Scientist: The target is an HTH hxlR-type domain-containing protein: MVEKFIIKQCPIELTMKLINKKWVIQLIRDMFFGASRFNEFKENKPNLSNKVLSNCLKEMEHNNLIKKIVDEEDSTNIEYKLTEKGLALNKILYELAMFSLNMDVDNEYYSKEDKIQIEKIFRNQLMK

The starting minibinder is: GIEERRADLERRRKAFSKPVNPKAAKLYLQYLNLQEKALKLKREGAGDAAKRKVARALKAVNKKMNVLANKQMKFYGPLRAEMEAIDAEEQ

This is the structural model for those sequences.
């Protein structure tokens, strides 16, 4: 079953099943940039409810993109970290950012100087 | 005419975006630099005072970013609706 499914399906589509869901890419980005806690994921996402975030994190854990780490001494001390599989998305995130930064014809947000700084920051966080 | 209405929409769009979008970009850059600094301080085991200073700066930038994002949303929503109405009239 799994072997047959993988052989017959486009690898891009297999990846999309994991990441083409609301918030998944944004949460993975946040983790590359140092976020690990529930409240940190909520920052700058006014339309992200607690219920939606909780469900998204559970699904990402089920798909082995992240792992939930609970402190043995304090069960309320919960962090979420990228797994090896989740970390392997780094180049995809980098290229998504570079496409918008450089190839979007009407990029009104960034000067040439800003683009250089943004690229450096993203390279530092994603391409180590 | 339709052409004149499209030109007016583009002029209004540019008048808004020219001053606002660079401000949004500058705030986002500040946010990213502070985020990187916060991570570095955490890894180095820096003292609480240094960490609190960066946390306060992040909170201030986040507040400004949210204000600007709301301003952008309030402007672009109606503008998009007008463009769609013009497009429908051409059909």
């Amino acid at each position: 079953m799994v072997e047959k499914f993988i052989i017959k399906q486009c690898p891009i589509e297999l990846t999309m099943k994991l990441i083409n869901k609301k918030w998944v890419i944004q949460l993975i980005r946040d983790m590359f940039f140092g976020a690990s806690r529930f409240n940190e994921f909520k920052e700058n996402k006014p339309n992200l409810s607690n219920k939606v975030l909780s469900n998204c994190l559970k699904e990402m854990e089920h798909n082995n993109l992240i792992k939930k780490i609970v402190d043995e001494e304090d069960s309320t001390n919960i962090e979420y970290k990228l797994t090896e599989k989740g970390l392997a998305l780094n180049k995809i995130l980098y290229e998504l950012a570079m496409f918008s930064l450089n190839m979007d014809v009407d990029n009104e947000y960034y000067s040439k100087e800003d683009k250089i700084q943004i690229e450096k920051i993203f390279r530092n966080q994603l391409m180590k | 005419g339709i052409e004149e209405r499209r030109a007016d929409l583009e002029r209004r769009r540019k008048a808004f975006s020219k001053p606002v979008n660079p401000k949004a970009a500058k705030l986002y850059l500040q946010y990213l630099n502070l985020q990187e600094k916060a991570l570095k301080l955490k890894r180095e085991g820096a003292g609480d005072a240094a960490k609190r200073k960066v946390a306060r700066a992040l909170k201030a930038v986040n507040k400004k970013m949210n204000v600007l994002a709301n301003k952008q949303m309030k402007f672009y929503g109606p503008l998009r609706a007008e463009m769609e109405a013009i497009d429908a009239e051409e059909q």

Nothing here is measured; all structures and outcomes are computed predictions.

What happens to binding with Arg13Leu, in the binder's first helix?

Colleague: It is predicted to go down. Arg13 forms a salt bridge with the target's Glu108, which uncharged leucine cannot do. That may be the cost, but the mutant can't be placed reliably on the target, so its contacts are unknown. The starting design remains the baseline.

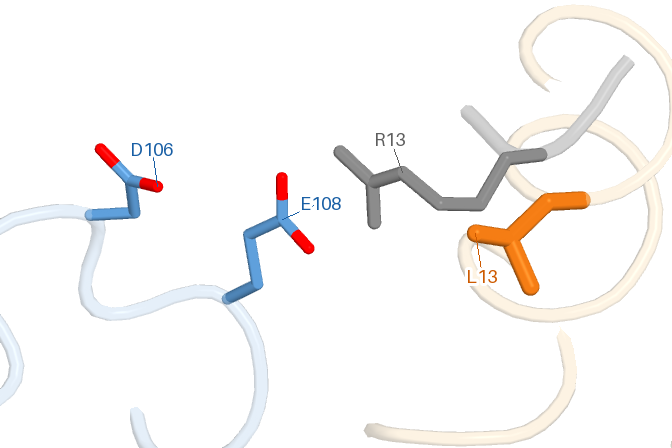
Arg13Leu near the target's Asp106 and Glu108, with the old side chain gray, the new one orange and target residues blue. In every panel, a dashed line is a polar contact in that particular model; the text counts only contacts that most of the models share.

Scientist: What verdict would you give Asn21Met, further along that helix?

Colleague: Neutral; predicted binding is flat. Asn21 rests against the target's Glu108 and Tyr109, while methionine keeps only Tyr109. Elsewhere, binder Leu32 picks up target Ile118 and Phe122, so gains and losses may cancel. Asn21 stays.

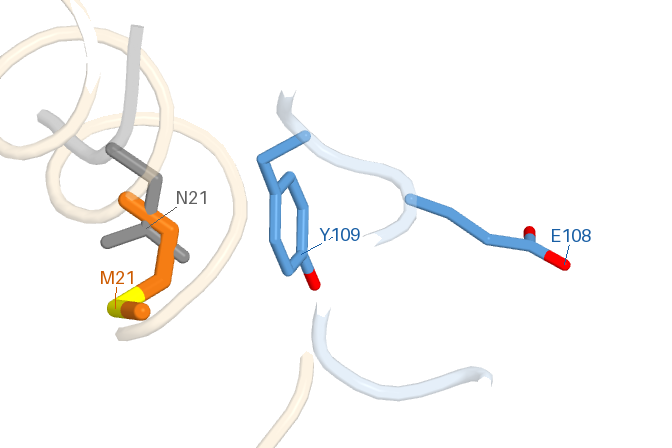
Asn21Met beside the target's Glu108 and Tyr109.

Scientist: Would Ala24Leu/Ala25Val/Asn62Arg/Asn66Glu bind more weakly than the baseline, or more strongly?

Colleague: More weakly, by prediction, so it is dropped. Both alanines lie against target Tyr109, and Ala25 also meets Tyr110. On the binder's second helix, Asn62 hydrogen-bonds to target Asn44, which Asn66 grazes. Larger side chains might crowd these loops, but with four substitutions and no dependable bound arrangement, none can be singled out.

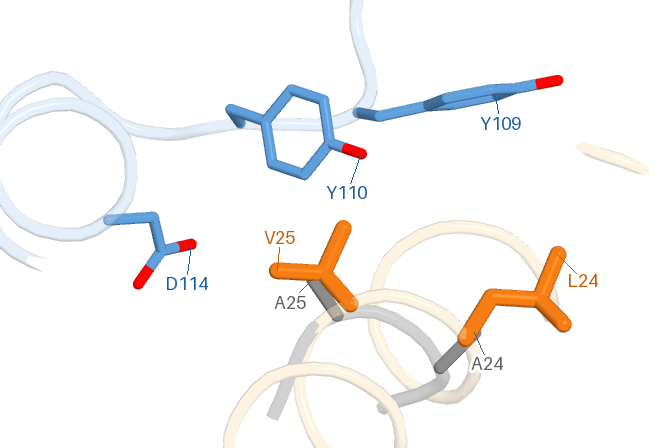
Ala24Leu/Ala25Val near the target's Tyr109, Tyr110 and Asp114.

Scientist: What does Asn33Ile/Ala69Ile do to binding?

Colleague: Predicted binding goes up, and this becomes the baseline. Asn33 only brushes the target's Gln117 and Ile121, whereas Ile33 settles against Gln117. On the second helix, Ala69 has no consistent partner, but Ile69 reaches target Asn44 and Pro46. Binder Leu32 and Met65 also gain packing, while Ser17 and Asn21 let go of target Glu108. The isoleucines plausibly bury more surface, though their shares can't be separated here.

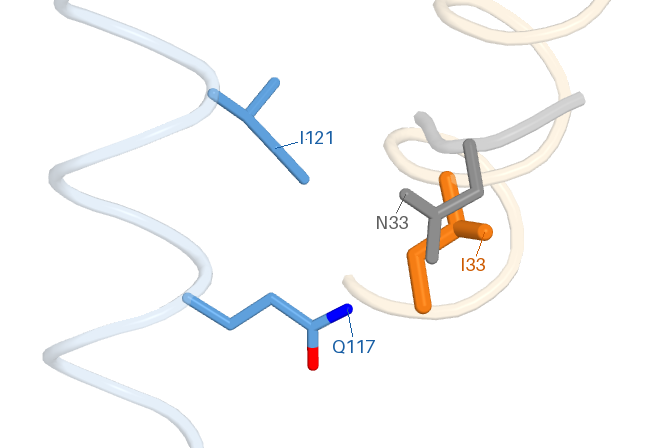
Asn33Ile beside the target's Gln117 and Ile121.

Scientist: How would you rate Arg43Lys?

Colleague: Neutral, with modelled binding about level, so Arg43 stays. The arginine has no lasting contact with the target. Lysine keeps the positive charge and sits near the target's Lys128, a like charge that offers it no attraction.

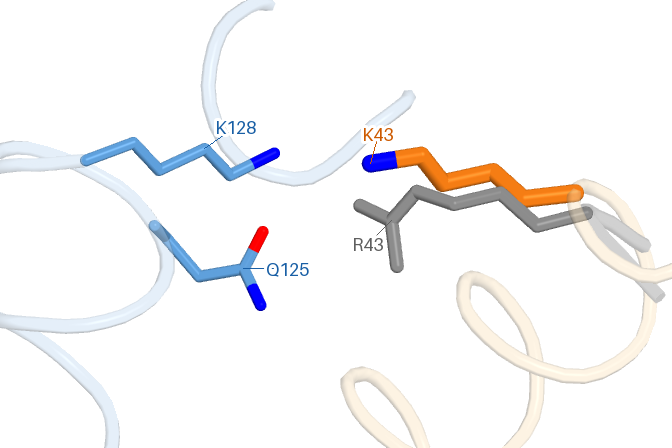
Arg43Lys near the target's Gln125 and Lys128.

Scientist: Is Leu29Lys weaker or stronger than the baseline?

Colleague: Weaker in the prediction, so leucine stays. Leu29 lies along a target helix, touching Asp114, Gln117 and Ile118. Lysine adds a salt bridge to Asp114 and a hydrogen bond to Gln117, but loses Ile118. The new polar bonds apparently don't repay the lost hydrophobic contact and the cost of drawing a charge out of water.

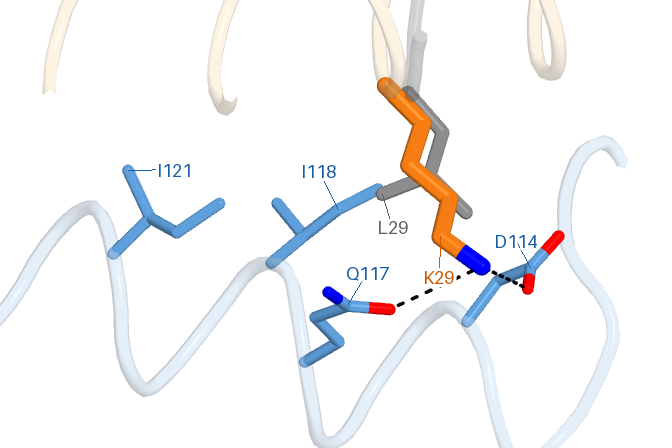
Leu29Lys with the target's Asp114, Gln117, Ile118 and Ile121.

Scientist: What happens to binding in the Asn21Tyr/Ile33Met mutant?

Colleague: It is expected to fall, and neither substitution is kept. Tyr21 meets target Tyr109 just as asparagine does, so the ring adds no partner. Met33 only skims the target's Gln117 and Ile121, where isoleucine sits firmly on Gln117. That loosening could explain the drop, though the tyrosine may contribute.

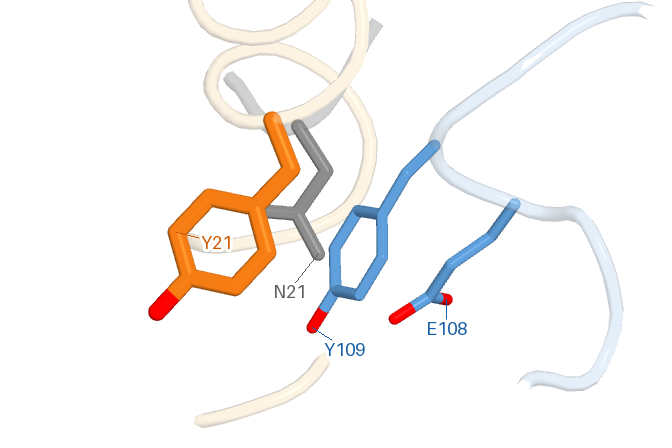
Asn21Tyr beside the target's Glu108 and Tyr109.

Scientist: What is your verdict on Tyr31Ser?

Colleague: Favorable; computed binding rises, and Ser31 joins the baseline. Tyr31 hardly reaches target Asn44, and serine has no regular contact, so the benefit looks indirect. Binder Asn62 and Asn66 rearrange their hydrogen bonds with the target's Glu43 and Asn44, gaining on balance, although Leu32 and Gln35 lose some packing. Removing the ring may let that target loop settle against the binder's second helix.

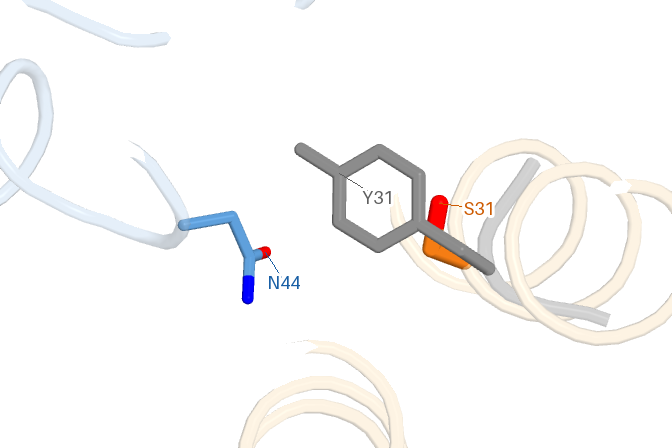
Tyr31Ser near the target's Asn44.

Scientist: Would Ile69Ser weaken binding or strengthen it?

Colleague: It is predicted to weaken it, so Ile69 stays. Isoleucine covers the target's Asn44 and Pro46, while serine scarcely reaches Pro46. Hydrogen bonds to Asn44 shift too, with binder Asn66 losing one. Since this substitution comes alone, it suggests that the loop benefits from a sizeable nonpolar side chain here.

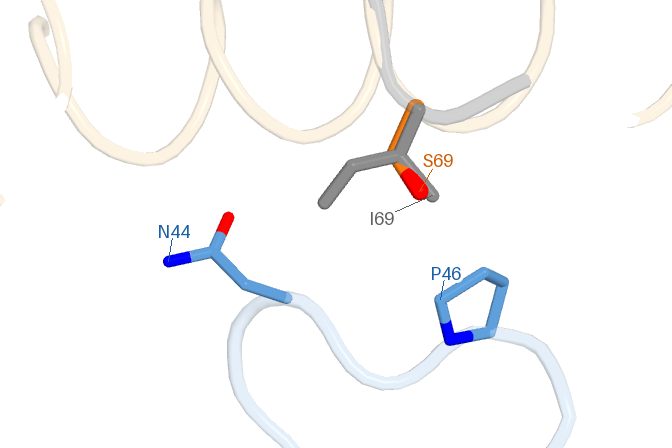
Ile69Ser beside the target's Asn44 and Pro46.

Scientist: How does binding respond to Ser17Glu/Glu36Gly?

Colleague: It drops in the model, and the baseline holds. In this baseline Ser17 hydrogen-bonds to target Glu108; glutamate loses that bond and brings a like charge. Glu36 leans on target Ile121 and hydrogen-bonds to Asn124 and Gln125, while glycine retains only a faint touch on Gln125. Binder Lys26 also loses its salt bridge to target Asp114. Either substitution could be responsible.

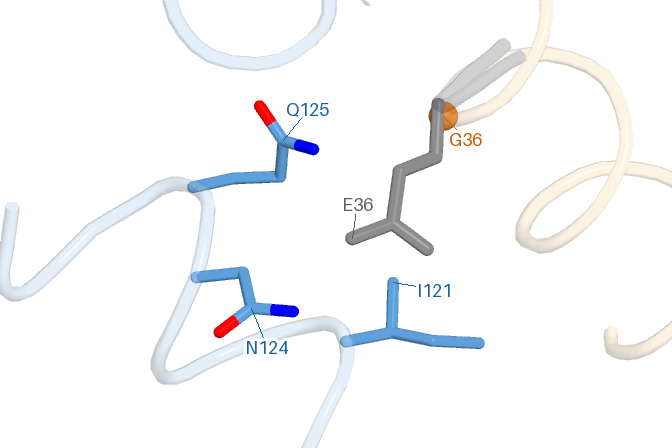
Glu36Gly with the target's Ile121, Asn124 and Gln125.

Scientist: How would you judge Ile33Phe?

Colleague: Unfavorable; predicted binding goes down, so Ile33 stays. Phenylalanine keeps the contact with target Gln117 and adds Ile121, while target Ile118 trades binder Leu29 for Leu32. These contacts don't readily explain the decline.

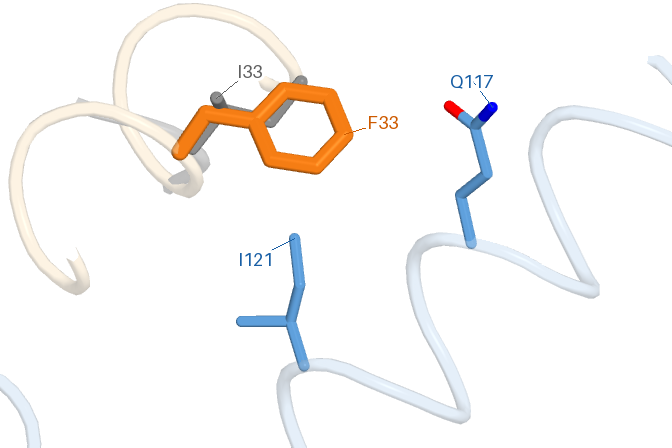
Ile33Phe beside the target's Gln117 and Ile121.

Scientist: Would Ala25Gly bind less tightly or more?

Colleague: More tightly, as modelled, and Gly25 is carried forward. Alanine presses on the target's Tyr109 and Tyr110, which glycine only grazes. Binder Ala24 now rests on Tyr109, and Leu32 replaces Leu29 on target Ile118, though binder Asn21 and Asn66 each lose a hydrogen bond. Glycine usually costs helix stability, but here losing a methyl group may allow a better fit against the tyrosines.

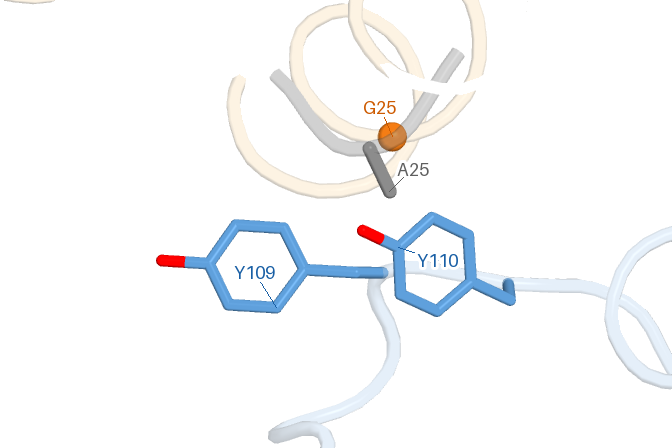
Ala25Gly facing the target's Tyr109 and Tyr110.

Scientist: What happens with Pro22Ile/Ile69Lys?

Colleague: Computed binding falls, so the pair is dropped. Position 22 just brushes the target's Glu108 and Tyr109 with either side chain. Lys69 gives up isoleucine's close fit on target Asn44 and Pro46, and binder Met73 loses target Asn47, though binder Lys18 and Tyr28 gain contacts. A loss at 69 would agree with the serine mutant, but it isn't isolated here.

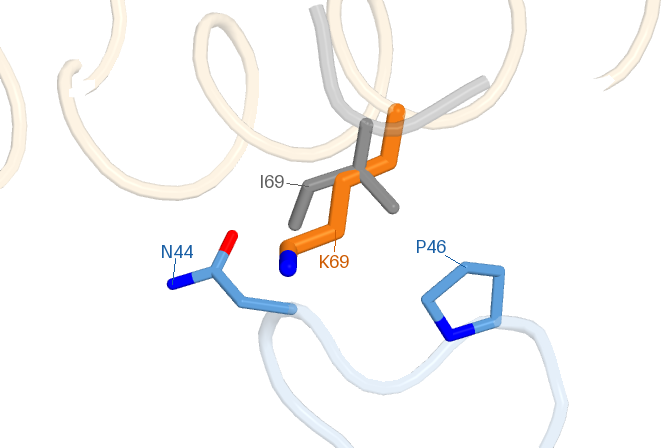
Ile69Lys beside the target's Asn44 and Pro46.

Scientist: What verdict does Ser31Lys/Leu39Val/Arg80Glu/Met83Glu get?

Colleague: Favorable; binding is expected to rise, and all four enter the baseline. Unlike serine, the long, flexible Lys31 hydrogen-bonds to target Asn44. Leu39 sits against target Phe33, while the shorter valine only skims Phe33, Gly34 and Gln125. Positions 80 and 83, on the second helix, have no stable target contact before or after. The new hydrogen bond is a plausible contributor, but the credit belongs to the set.

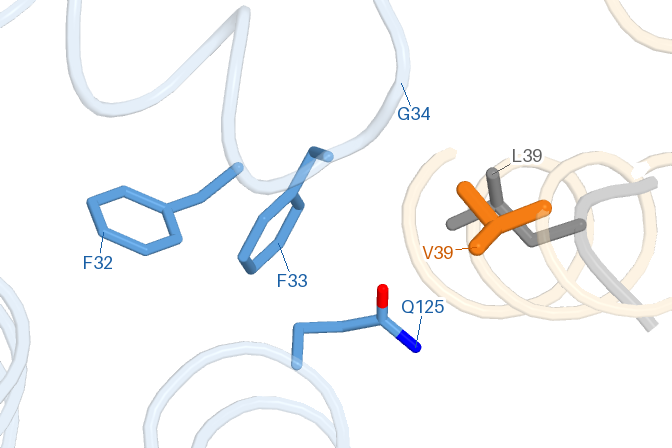
Leu39Val near the target's Phe32, Phe33, Gly34 and Gln125.

Scientist: Does Met73Gln come out weaker or stronger?

Colleague: Probably neither; predicted binding is roughly equal, and Met73 stays. Methionine lies on the target's Pro46, whereas glutamine touches Pro46 and Asn47 only lightly. That packing seems to matter less than Ile69's on the same loop.

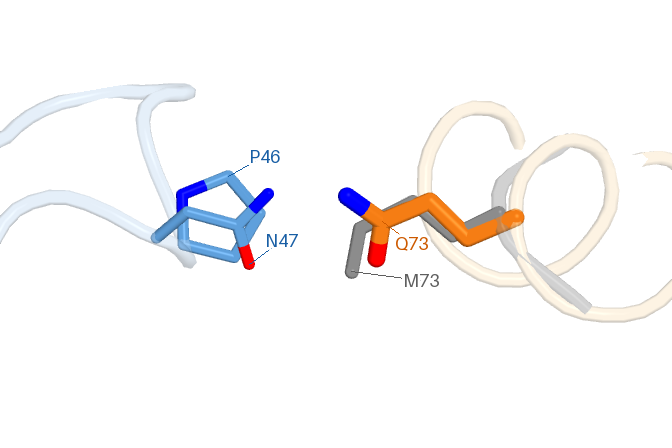
Met73Gln beside the target's Pro46 and Asn47.

Scientist: Where does binding go with Val39Trp/Ile69Tyr?

Colleague: Down, according to the prediction, so neither is kept. Trp39 engages more than valine, meeting target Gly34 and hydrogen-bonding to the backbone of Phe33. Tyr69 keeps target Pro46 and bonds to Asn47, but leaves Asn44, and binder Met73 comes off Pro46. The rings may disturb the fit despite their new bonds.

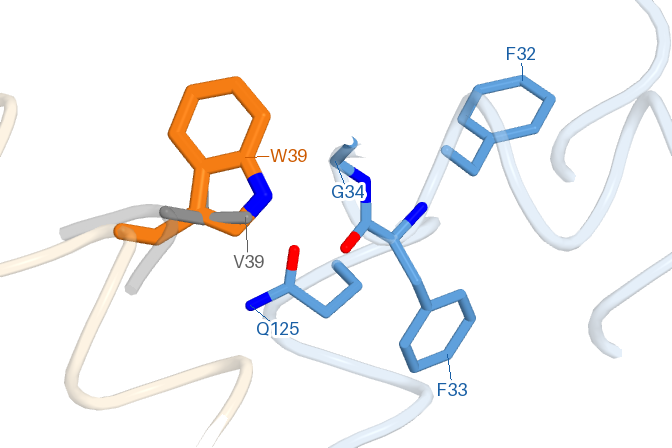
Val39Trp near the target's Phe32, Phe33, Gly34 and Gln125.

Scientist: How do you rate Lys18His/Tyr28Gln/Leu32Ile/Gln35Glu?

Colleague: Neutral; modelled binding is flat, and the baseline is unchanged. Position 18 stays at the fringe of target Glu108. Gln28 fits against target Tyr110, which Tyr28 only grazes, and Glu35 keeps target Phe33 while adding a salt bridge to Arg29. Ile32, however, holds only the target's Ile121 and Phe122, where leucine also reaches Phe33 and Ile118. These effects may offset one another.

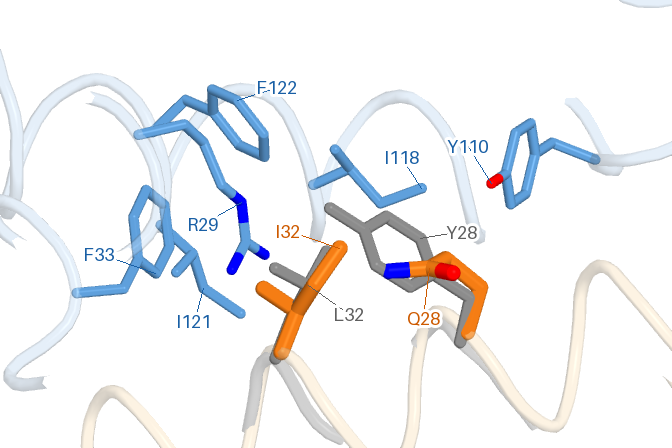
Tyr28Gln/Leu32Ile among the target's Arg29, Phe33, Tyr110, Ile118, Ile121 and Phe122.

Scientist: Would Gly25Leu bind more weakly or more strongly?

Colleague: Far more weakly, by prediction, so Gly25 stays. Leucine sits directly on the target's Tyr109 and Tyr110, which glycine hardly meets. But binder Ala24 loses Tyr109, Asn21 loses its hydrogen bond to the backbone of target Asn107, and Lys26 loses its salt bridge to target Asp114. The bulk probably wedges this stretch of helix away from the target.

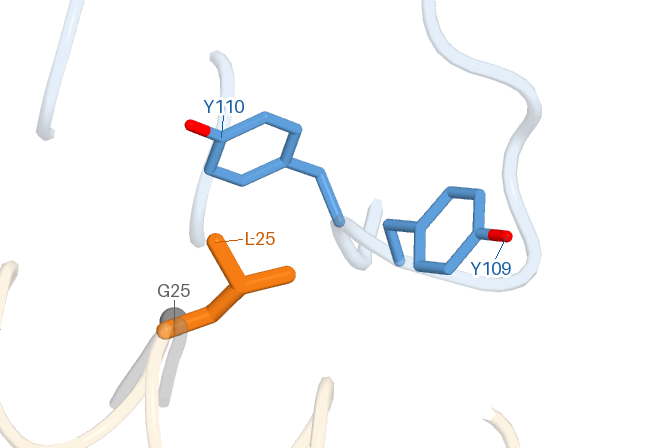
Gly25Leu facing the target's Tyr109 and Tyr110.

Scientist: Which design ranks best overall?

Colleague: The one carrying Ala25Gly/Tyr31Lys/Asn33Ile/Leu39Val/Ala69Ile/Arg80Glu/Met83Glu. It is predicted to bind far better than the start, with a confidently modelled interface.

Its sequence is: GIEERRADLERRRKAFSKPVNPKAGKLYLQKLILQEKAVKLKREGAGDAAKRKVARALKAVNKKMNVLINKQMKFYGPLEAEEEAIDAEEQ

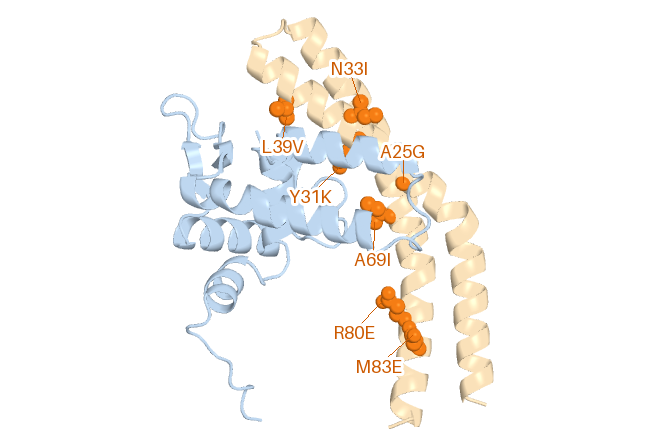
The final complex, with the target pale blue, the binder pale orange and side chains that differ from the start as orange spheres.

Scientist: So what does this target want from a binder?

Colleague: The predictions favor aliphatic side chains on the binder's first helix: Leu32 among the target's Phe33, Ile118, Ile121 and Phe122, Leu29 against its Asp114 and Gln117, and isoleucine at 33. Binder position 25, facing target Tyr109 and Tyr110, does best as glycine. On the second helix, Ile69 suits the target's Asn44 and Pro46, with binder Asn62, Met65 and Asn66 holding the same loop.

Polar contacts surround this packing: binder Asn21 with the backbone of target Asn107, Lys26 with target Asp114, Lys31 with target Asn44, and Glu36 with target Asn124. Binder Arg13 also appears worth keeping.

Above all, the predictions disfavor bulk at binder position 25. They also count against lysine at 29, phenylalanine at 33 and serine at 69, and less certainly against lysine or tyrosine at 69 and glycine at 36. An added contact seems to help little when it costs the fit of its neighbors.